Designing a minibinder against a mycobacterial extradiol dioxygenase

The target, an extradiol dioxygenase from Mycobacterium sp.: MAYTVENVGALLDRYVRLRDQEIAPAVCIAHGVTTSIYYQDPDANFVETQIDNFSTPADATNYMLGPEYANDSVGPAFDPEAMLAARRAGTSVEELIGRAWSLQAGLPDPMSILVGA

The starting binder: VAPRPFHFAGDYPEEVEEVRRIAPEKGAQFRRLLERFEGKVPSPSTIRLLRLLLGSLMREARR

Folding the sequences together gives this model.
């Protein structure tokens, strides 16, 4: 089951807490309608912590009908350490959840990250 | 509903074959990922992510 948290701060607080316990995400993906951090349990099953990027279902639907989703329904990977640093430096939530910001990390696509281990 | 062991290739056989054909390397990567879940009960997040990845590969295959 996916765990939806209230905001980017809550998302990153949980990431830091788990990082400090030596628990690293399997992949972090900017899906567009959510910003998601995936962890794996001992059976390799994914457990997701996410934020909803749109306040209404209509806005989420409009995004999914748009060209960004049509061109890349999965979304790019993002670097949670870079997101943490950018948020602390004052980067807006709207920028942090966006595709353009996520792509600046220069990461491989999400499938390549998952299989590369 | 009782959980059942994951059998992605049995549930999506045509899609798995198409992915293998379009990009041998990416198809092989996806199959390796699927093997991690063989015989296990997948979580909803696992199913969601695998379906999204498969959909992306299917779109590439049809170009």
């Amino acid at each position: 089951m996916a765990y939806t948290v209230e905001n980017v701060g809550a998302l990153l607080d949980r990431y830091v807490r788990l990082r400090d316990q030596e628990i690293a995400p399997a992949v972090c993906i900017a899906h567009g309608v959510t910003t998601s951090i995936y962890y794996q349990d001992p059976d390799a099953n994914f457990v997701e912590t996410q934020i909803d990027n749109f306040s209404t279902p209509a806005d989420a639907t409009n995004y999914m009908l748009g060209p960004e989703y049509a061109n890349d329904s999965v979304g790019p990977a993002f670097d949670p350490e870079a997101m943490l640093a950018a948020r602390r430096a004052g980067t807006s939530v709207e920028e942090l959840i966006g595709r353009a910001w996520s792509l600046q990390a220069g990461l491989p696509d999400p499938m390549s990250i998952l299989v590369g281990a | 509903v009782a959980p059942r062991p994951f059998h992605f290739a049995g549930d999506y056989p045509e899609e798995v074959e198409e992915v293998r054909r379009i990009a041998p390397e990416k198809g092989a990567q996806f199959r390796r990922l699927l093997e991690r879940f063989e015989g296990k009960v997948p979580s909803p997040s696992t199913i969601r992510l695998l379906r999204l990845l498969l959909g992306s590969l299917m779109r590439e295959a049809r170009r």

Every structure and every change in binding here is a computed prediction, not a measurement.

Is S45T+S56N predicted to improve binding, or is it a liability? It improves predicted binding. Both positions lie in the binder's third helix. Ser45 hydrogen-bonds to target Glu48; Thr45 bonds to the backbone of target Met1 instead, and lies against that residue while keeping contact with target Phe46. Ser56 only grazes target Val74, whereas the longer Asn56 packs there and hydrogen-bonds to target Asp72 and Ser73. Either edit could supply the gain, which comes despite lost backbone bonds at binder positions 40 and 43. This variant becomes the working design.

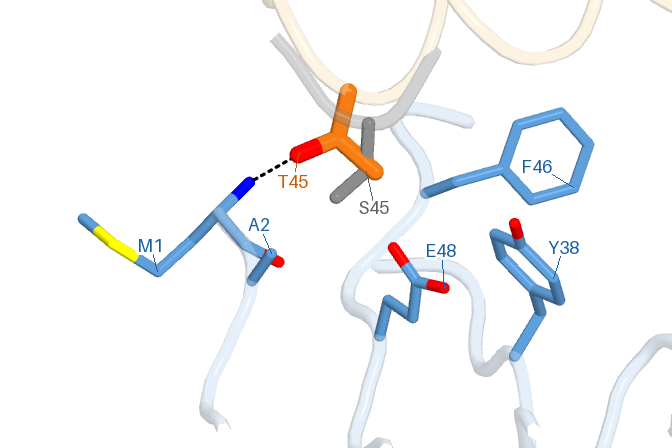
S45T beside target Met1, Phe46 and Glu48, with the old side chain gray, the new one orange and target residues blue. Here and below, any dashes link polar atoms that lie close in one sampled model; the text follows the consensus of the predictions, so the two can differ.

Does R36Q+R48L+R59Q render the binder less effective in the model? No, it is about equally effective. Gln36, in the second helix, keeps the arginine's bond to the backbone of target Leu114 and adds one to target Gln40. Gln59 likewise preserves a backbone bond to target Ala70. Leu48 gives up the salt bridge to target Glu48, and binder Asn56 loses its bonds to target Ser73. Gains may offset losses, or these charges may matter little. The working design stays.

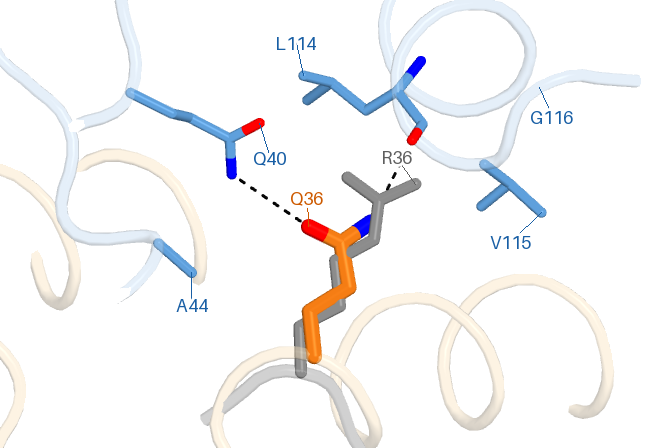
R36Q with target Gln40, Leu114 and Val115.

Up, down or flat: where does P42Y+N56L send predicted binding? Sharply down, with no reliable bound arrangement. Leucine cannot make Asn56's side-chain hydrogen bonds to target Asp72 and Ser73, a plausible cause. However, replacing Pro42, which only brushes target Asn45, could also reshape the binder loop it sits in.

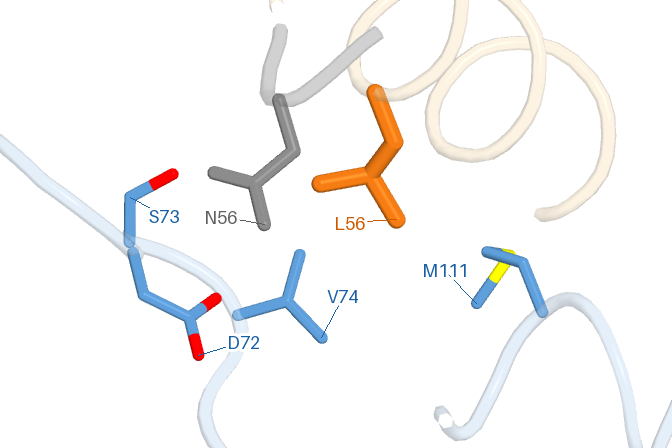
N56L overlaid on the earlier design's pose, near target Asp72, Ser73 and Val74.

What is the predicted outcome of L52M+R63K? No meaningful shift. In the third helix, flexible Met52 settles against target His31 and Val74, which leucine only skims. At the binder's tail, Lys63 loses arginine's faint contact with target Asn71. The extra packing brings no evident benefit, and neither edit is kept.

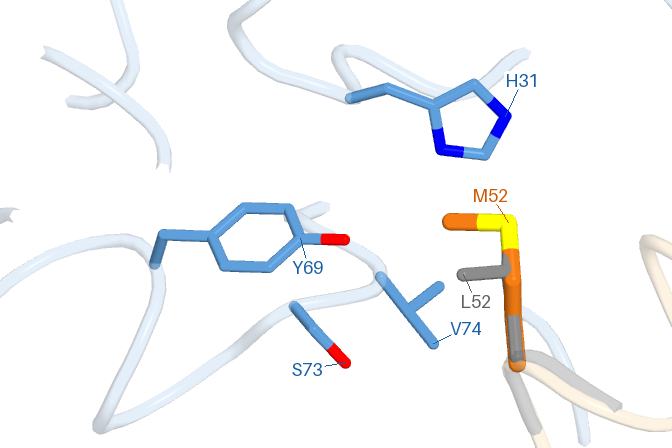
L52M among target His31, Tyr69, Ser73 and Val74.

Is P3S+F37Y+S43N expected to impair binding? No, it improves predicted binding. Phe37, in the second helix, rests on target Ala44 and Phe46. Tyr37 keeps the Ala44 contact and adds hydrogen bonds to that residue's backbone and to target Gln40, suggesting that a hydroxyl suits this polar edge. In the following loop, Asn43 retains serine's contacts with target Asn45 and bonds to the backbone of target Phe46, though binder Val41 loses a backbone bond. Position 3 has no steady contact either way. The credit cannot be divided, and all three edits enter the working design.

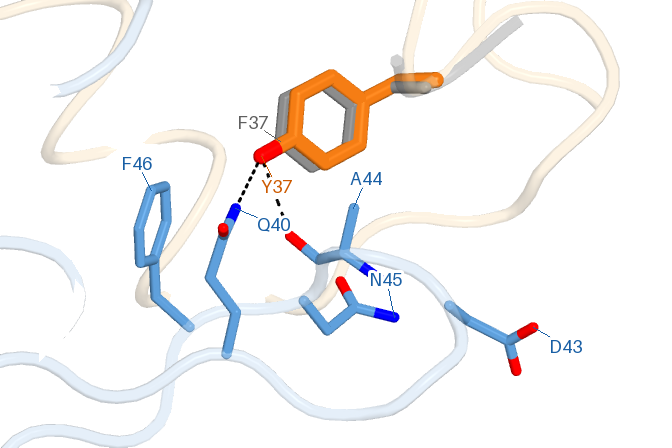
F37Y with target Gln40, Ala44 and Phe46.

Does R36Y+P42M strengthen binding in the model? No, predicted binding gets weaker. Arg36 hydrogen-bonds to the backbone of target Leu114 and Val115, at the end of a helix, where exposed carbonyls typically welcome a donor. Tyr36 trades this for packing on target Ala44. Met42, like proline, hardly reaches target Asn45. The lost bonds may explain the decline, despite contacts gained elsewhere, and the variant is dropped.

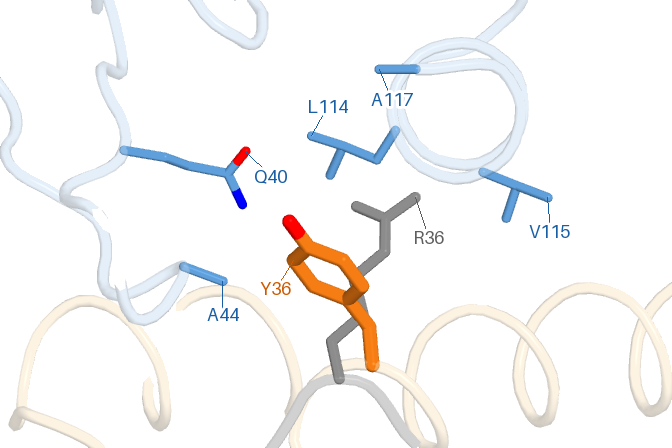
R36Y with target Ala44, Leu114 and Val115.

Does V41T+L52Q+L53Q help predicted binding, or is it a liability? It is a severe liability, and the model cannot place the binder with confidence. Binder Leu53 normally packs on target Val74 and Met111, a greasy surface poorly suited to glutamine. Binder Val41 and Leu52 make only glancing contacts, but making them polar could disturb the binder's own packing.

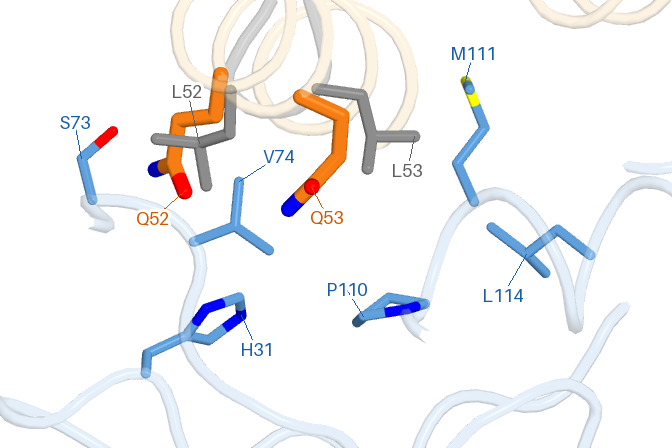
L53Q and L52Q overlaid on the earlier design's pose, near target His31, Val74 and Met111.

Would K40R+L53F make the binder less effective, as modelled? No, it performs about the same. In the loop, Arg40 forms a salt bridge and a backbone bond with target Asp43, which lysine scarcely meets. Phe53 extends leucine's hydrophobic contacts to target Pro110 and Leu114, while binder Arg36 loses its bond to target Val115. The patch appears to accept a ring, but the richer contacts yield no net gain, so the working design is unchanged.

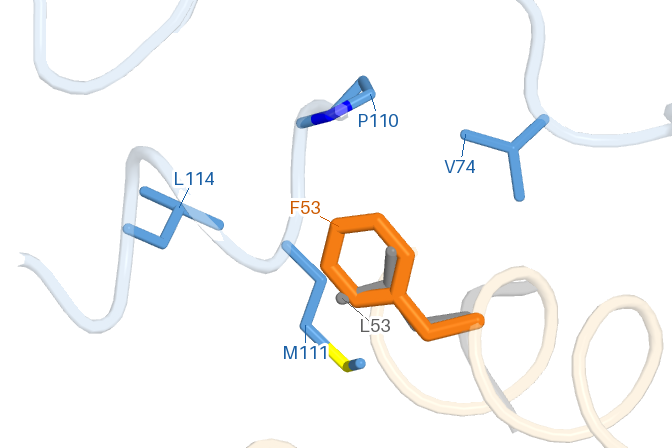
L53F against target Val74, Pro110, Met111 and Leu114.

Does T45L+L57W move predicted binding up, down or not at all? Down. Leu45 spreads onto target Val47 and Glu48 but cannot reproduce threonine's hydrogen bonds to the backbone of target Met1 and Ala2. Trp57, in the third helix, packs on target Met111 just as leucine does, adding bulk without a new partner. The missing hydroxyl is a reasonable suspect, though the tryptophan may contribute. Both edits are set aside.

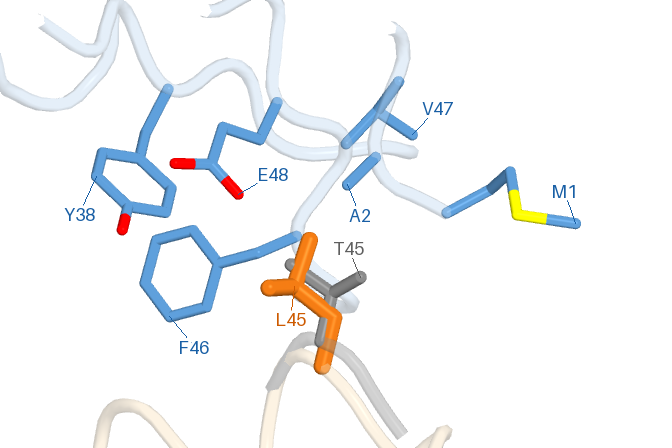
T45L with target Met1, Ala2, Phe46, Val47 and Glu48.

What does the model predict for F30Y+L52Q? A large reduction in binding, with no dependable pose. Phe30, in the second helix, lies on target Met111, where an added hydroxyl may lack a partner. Gln52 appears in a second collapse, which hints that this position needs a nonpolar residue despite its light contact with the target. Neither edit is tested alone.

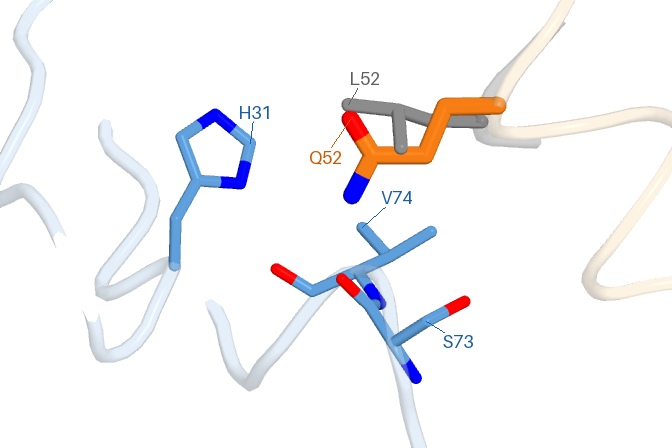
L52Q overlaid on the earlier design's pose, near target His31, Ser73 and Val74.

Does L53F+L57V impair predicted binding? No, it is left about intact. Phe53 again reaches target Pro110 and Leu114 as well as Val74 and Met111, and the smaller Val57 still touches target Met111. Binder Gln29 and Leu33 gain contacts, while binder Arg36 again loses one. This patch seems tolerant of some variation in hydrophobic size, but the edits are not adopted.

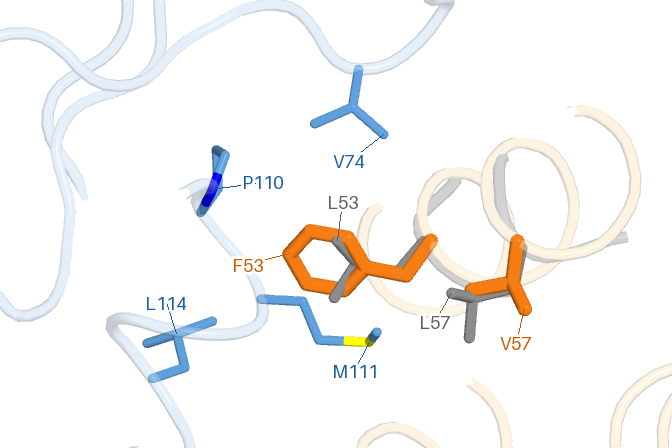
L53F and L57V with target Val74, Pro110, Met111 and Leu114.

Is R36W+T45V predicted to strengthen binding? No, it becomes far weaker, and the binder's placement is uncertain. Valine has threonine's shape but no hydroxyl to offer the backbone of target Met1 and Ala2. Tryptophan puts a rigid ring where binder Arg36 reaches the backbone of target Leu114 and Val115. Both changes echo earlier setbacks at these positions, and either could be responsible.

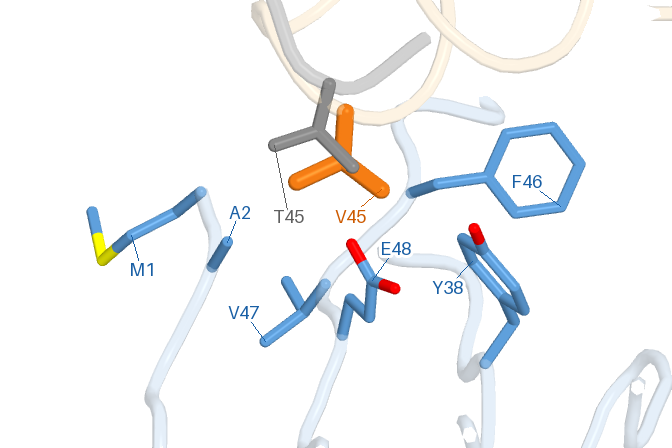
T45V overlaid on the earlier design's pose, near target Met1, Ala2 and Phe46.

Is L53R+N56T an asset or a liability for predicted binding? A major liability: no convincing complex emerges. Arg53 would bring a charge to the hydrophobic surface of target Val74 and Met111. Threonine is polar, but shorter than Asn56 and branched, so it may miss target Asp72 and Ser73.

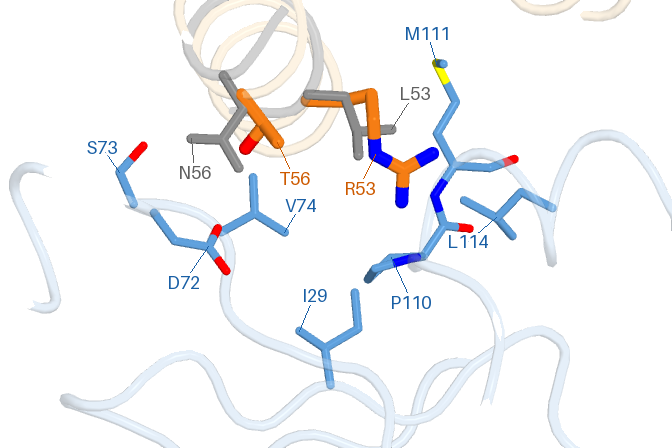
N56T and L53R overlaid on the earlier design's pose, near target Asp72, Ser73, Val74 and Met111.

Does R36E+Y37R+L49A leave the binder less effective in the prediction? Yes, far less, with no trustworthy pose. Glu36 cannot donate arginine's hydrogen bonds to the target backbone, and Arg37 removes the ring lying on target Ala44. In the third helix, Ala49 gives up most of the side chain that covers target Tyr38 and Phe46. With so much changed, the blame cannot be assigned.

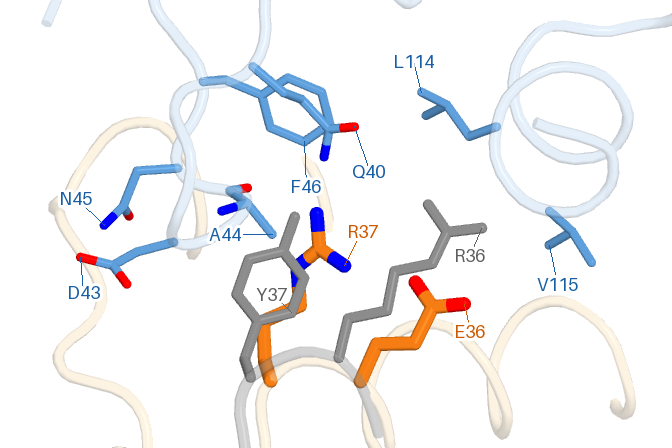
Y37R and R36E overlaid on the earlier design's pose, near target Gln40, Ala44, Leu114 and Val115.

Up, down or flat: how does K26I+N56R+R59T affect modelled binding? Far down, and the binding geometry is unresolved. Arg56 may be too long for the spot where asparagine bonds to target Asp72 and Ser73, even with an acidic residue nearby. The variant also replaces binder Arg59, which now bonds to target Ser73, and binder Lys26, which just brushes target Met111, so the cause remains open.

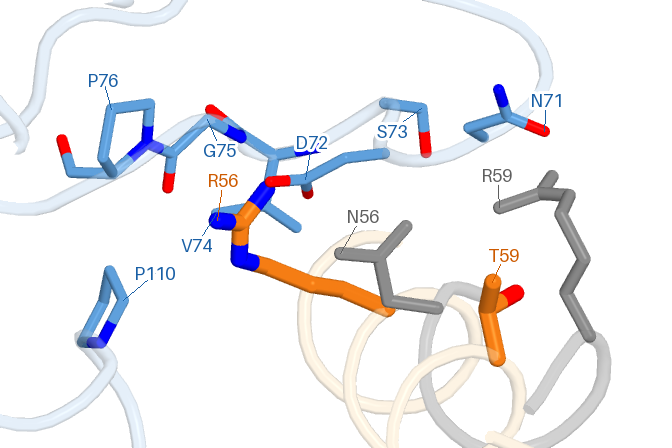
N56R and R59T overlaid on the earlier design's pose, near target Asp72, Ser73 and Val74.

What is the expected binding outcome of R32A+Y37F+K40P? A steep reduction, without a reliable pose. Phe37 forfeits tyrosine's hydrogen bonds to target Gln40 and Ala44, yet earlier designs dock with phenylalanine here, so that alone seems insufficient. Binder Arg32 and Lys40 have only marginal contacts, with target Val115 and Asp43 respectively. Proline at position 40 may distort the loop that follows the second helix.

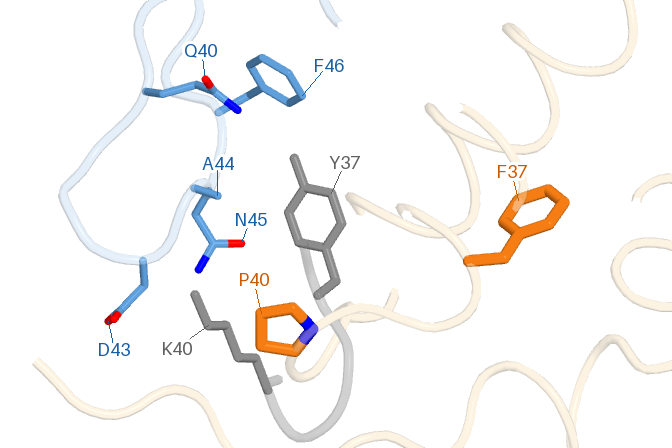
Y37F and K40P overlaid on the earlier design's pose, near target Gln40, Asp43 and Ala44.

Does A23L+R59V impair binding in the model? No, predicted binding improves. Loop position 23 makes no steady target contact as either alanine or leucine. Val59 gives up arginine's hydrogen bond to target Ser73 and merely grazes target Ala70, while binder Gln29 gains a bond to target Ser112. These contacts do not readily explain the gain. Both edits join the working design.

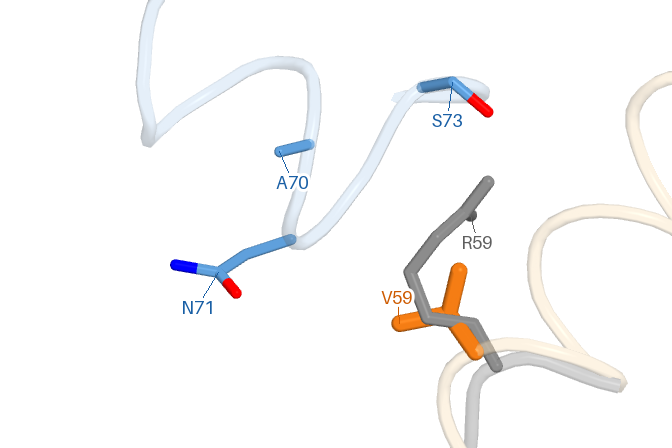
R59V with target Ala70, Asn71 and Ser73.

Does Y37P+N56H strengthen predicted binding? No, it weakens greatly, and the model finds no credible docking. Proline removes Tyr37's contacts with target Gln40 and Ala44 and tends to break a helix. His56 can form hydrogen bonds, but its ring may not match asparagine's fit against target Asp72 and Ser73.

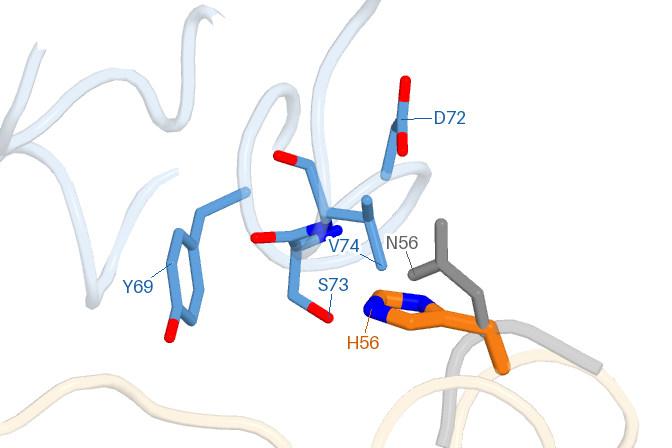
N56H overlaid on the earlier design's pose, near target Asp72, Ser73 and Val74.

Is Y37R+L49M+L52F predicted to improve binding, or is it a liability? It is a serious liability, leaving the pose undetermined. Arg37 again removes tyrosine's fit against target Gln40 and Ala44. Met49 stays hydrophobic but changes the shape presented to target Tyr38 and Phe46, and Phe52 may crowd target His31 and Val74. The recurrence of Arg37 makes it a suspect without clearing the others.

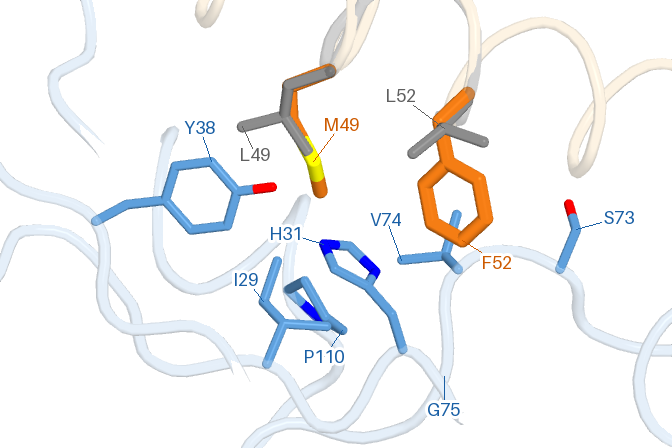
L49M and L52F overlaid on the earlier design's pose, near target His31, Tyr38 and Val74.

The best design overall carries P3S+A23L+F37Y+S43N+S45T+S56N+R59V. It is predicted to bind far better than the starting binder, with a confidently modelled interface.

Its sequence: VASRPFHFAGDYPEEVEEVRRILPEKGAQFRRLLERYEGKVPNPTTIRLLRLLLGNLMVEARR

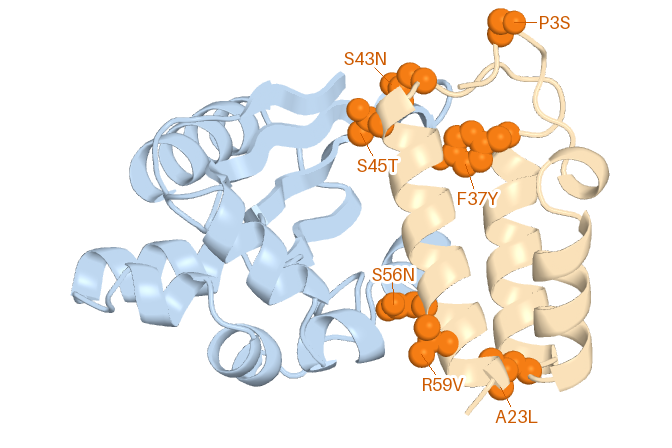
The whole final complex, with the target pale blue, the binder pale orange and side chains that differ from the start as orange spheres.

The predictions favor a binder that covers two hydrophobic areas. Binder Phe30, Leu33, Leu53 and Leu57 meet target Val74, Met111 and Leu114, with phenylalanine tolerated at 53 and valine at 57. Binder Leu49 covers target Tyr38 and Phe46. Position 52 appears to suit leucine or methionine.

Around these areas, the favored side chains make well-placed hydrogen bonds, often to target backbone. Binder Thr45 serves target Met1 and Ala2, binder Asn43 and Thr46 meet target Asn45 and Phe46, and binder Tyr37 reaches target Gln40 and Ala44. Binder Asn56 fits target Asp72 and Ser73, while position 36 suits a flexible donor, arginine or glutamine, facing target Leu114.

The modelled results argue against polar residues at binder positions 52 and 53, nonpolar ones at 45, aromatic or acidic ones at 36, arginine at 37, proline at 37 or 40, and leucine, threonine, arginine or histidine at 56. Because edits always come in combination, each warning is an inference. Extra contacts alone, even a new salt bridge, do not guarantee better predicted binding.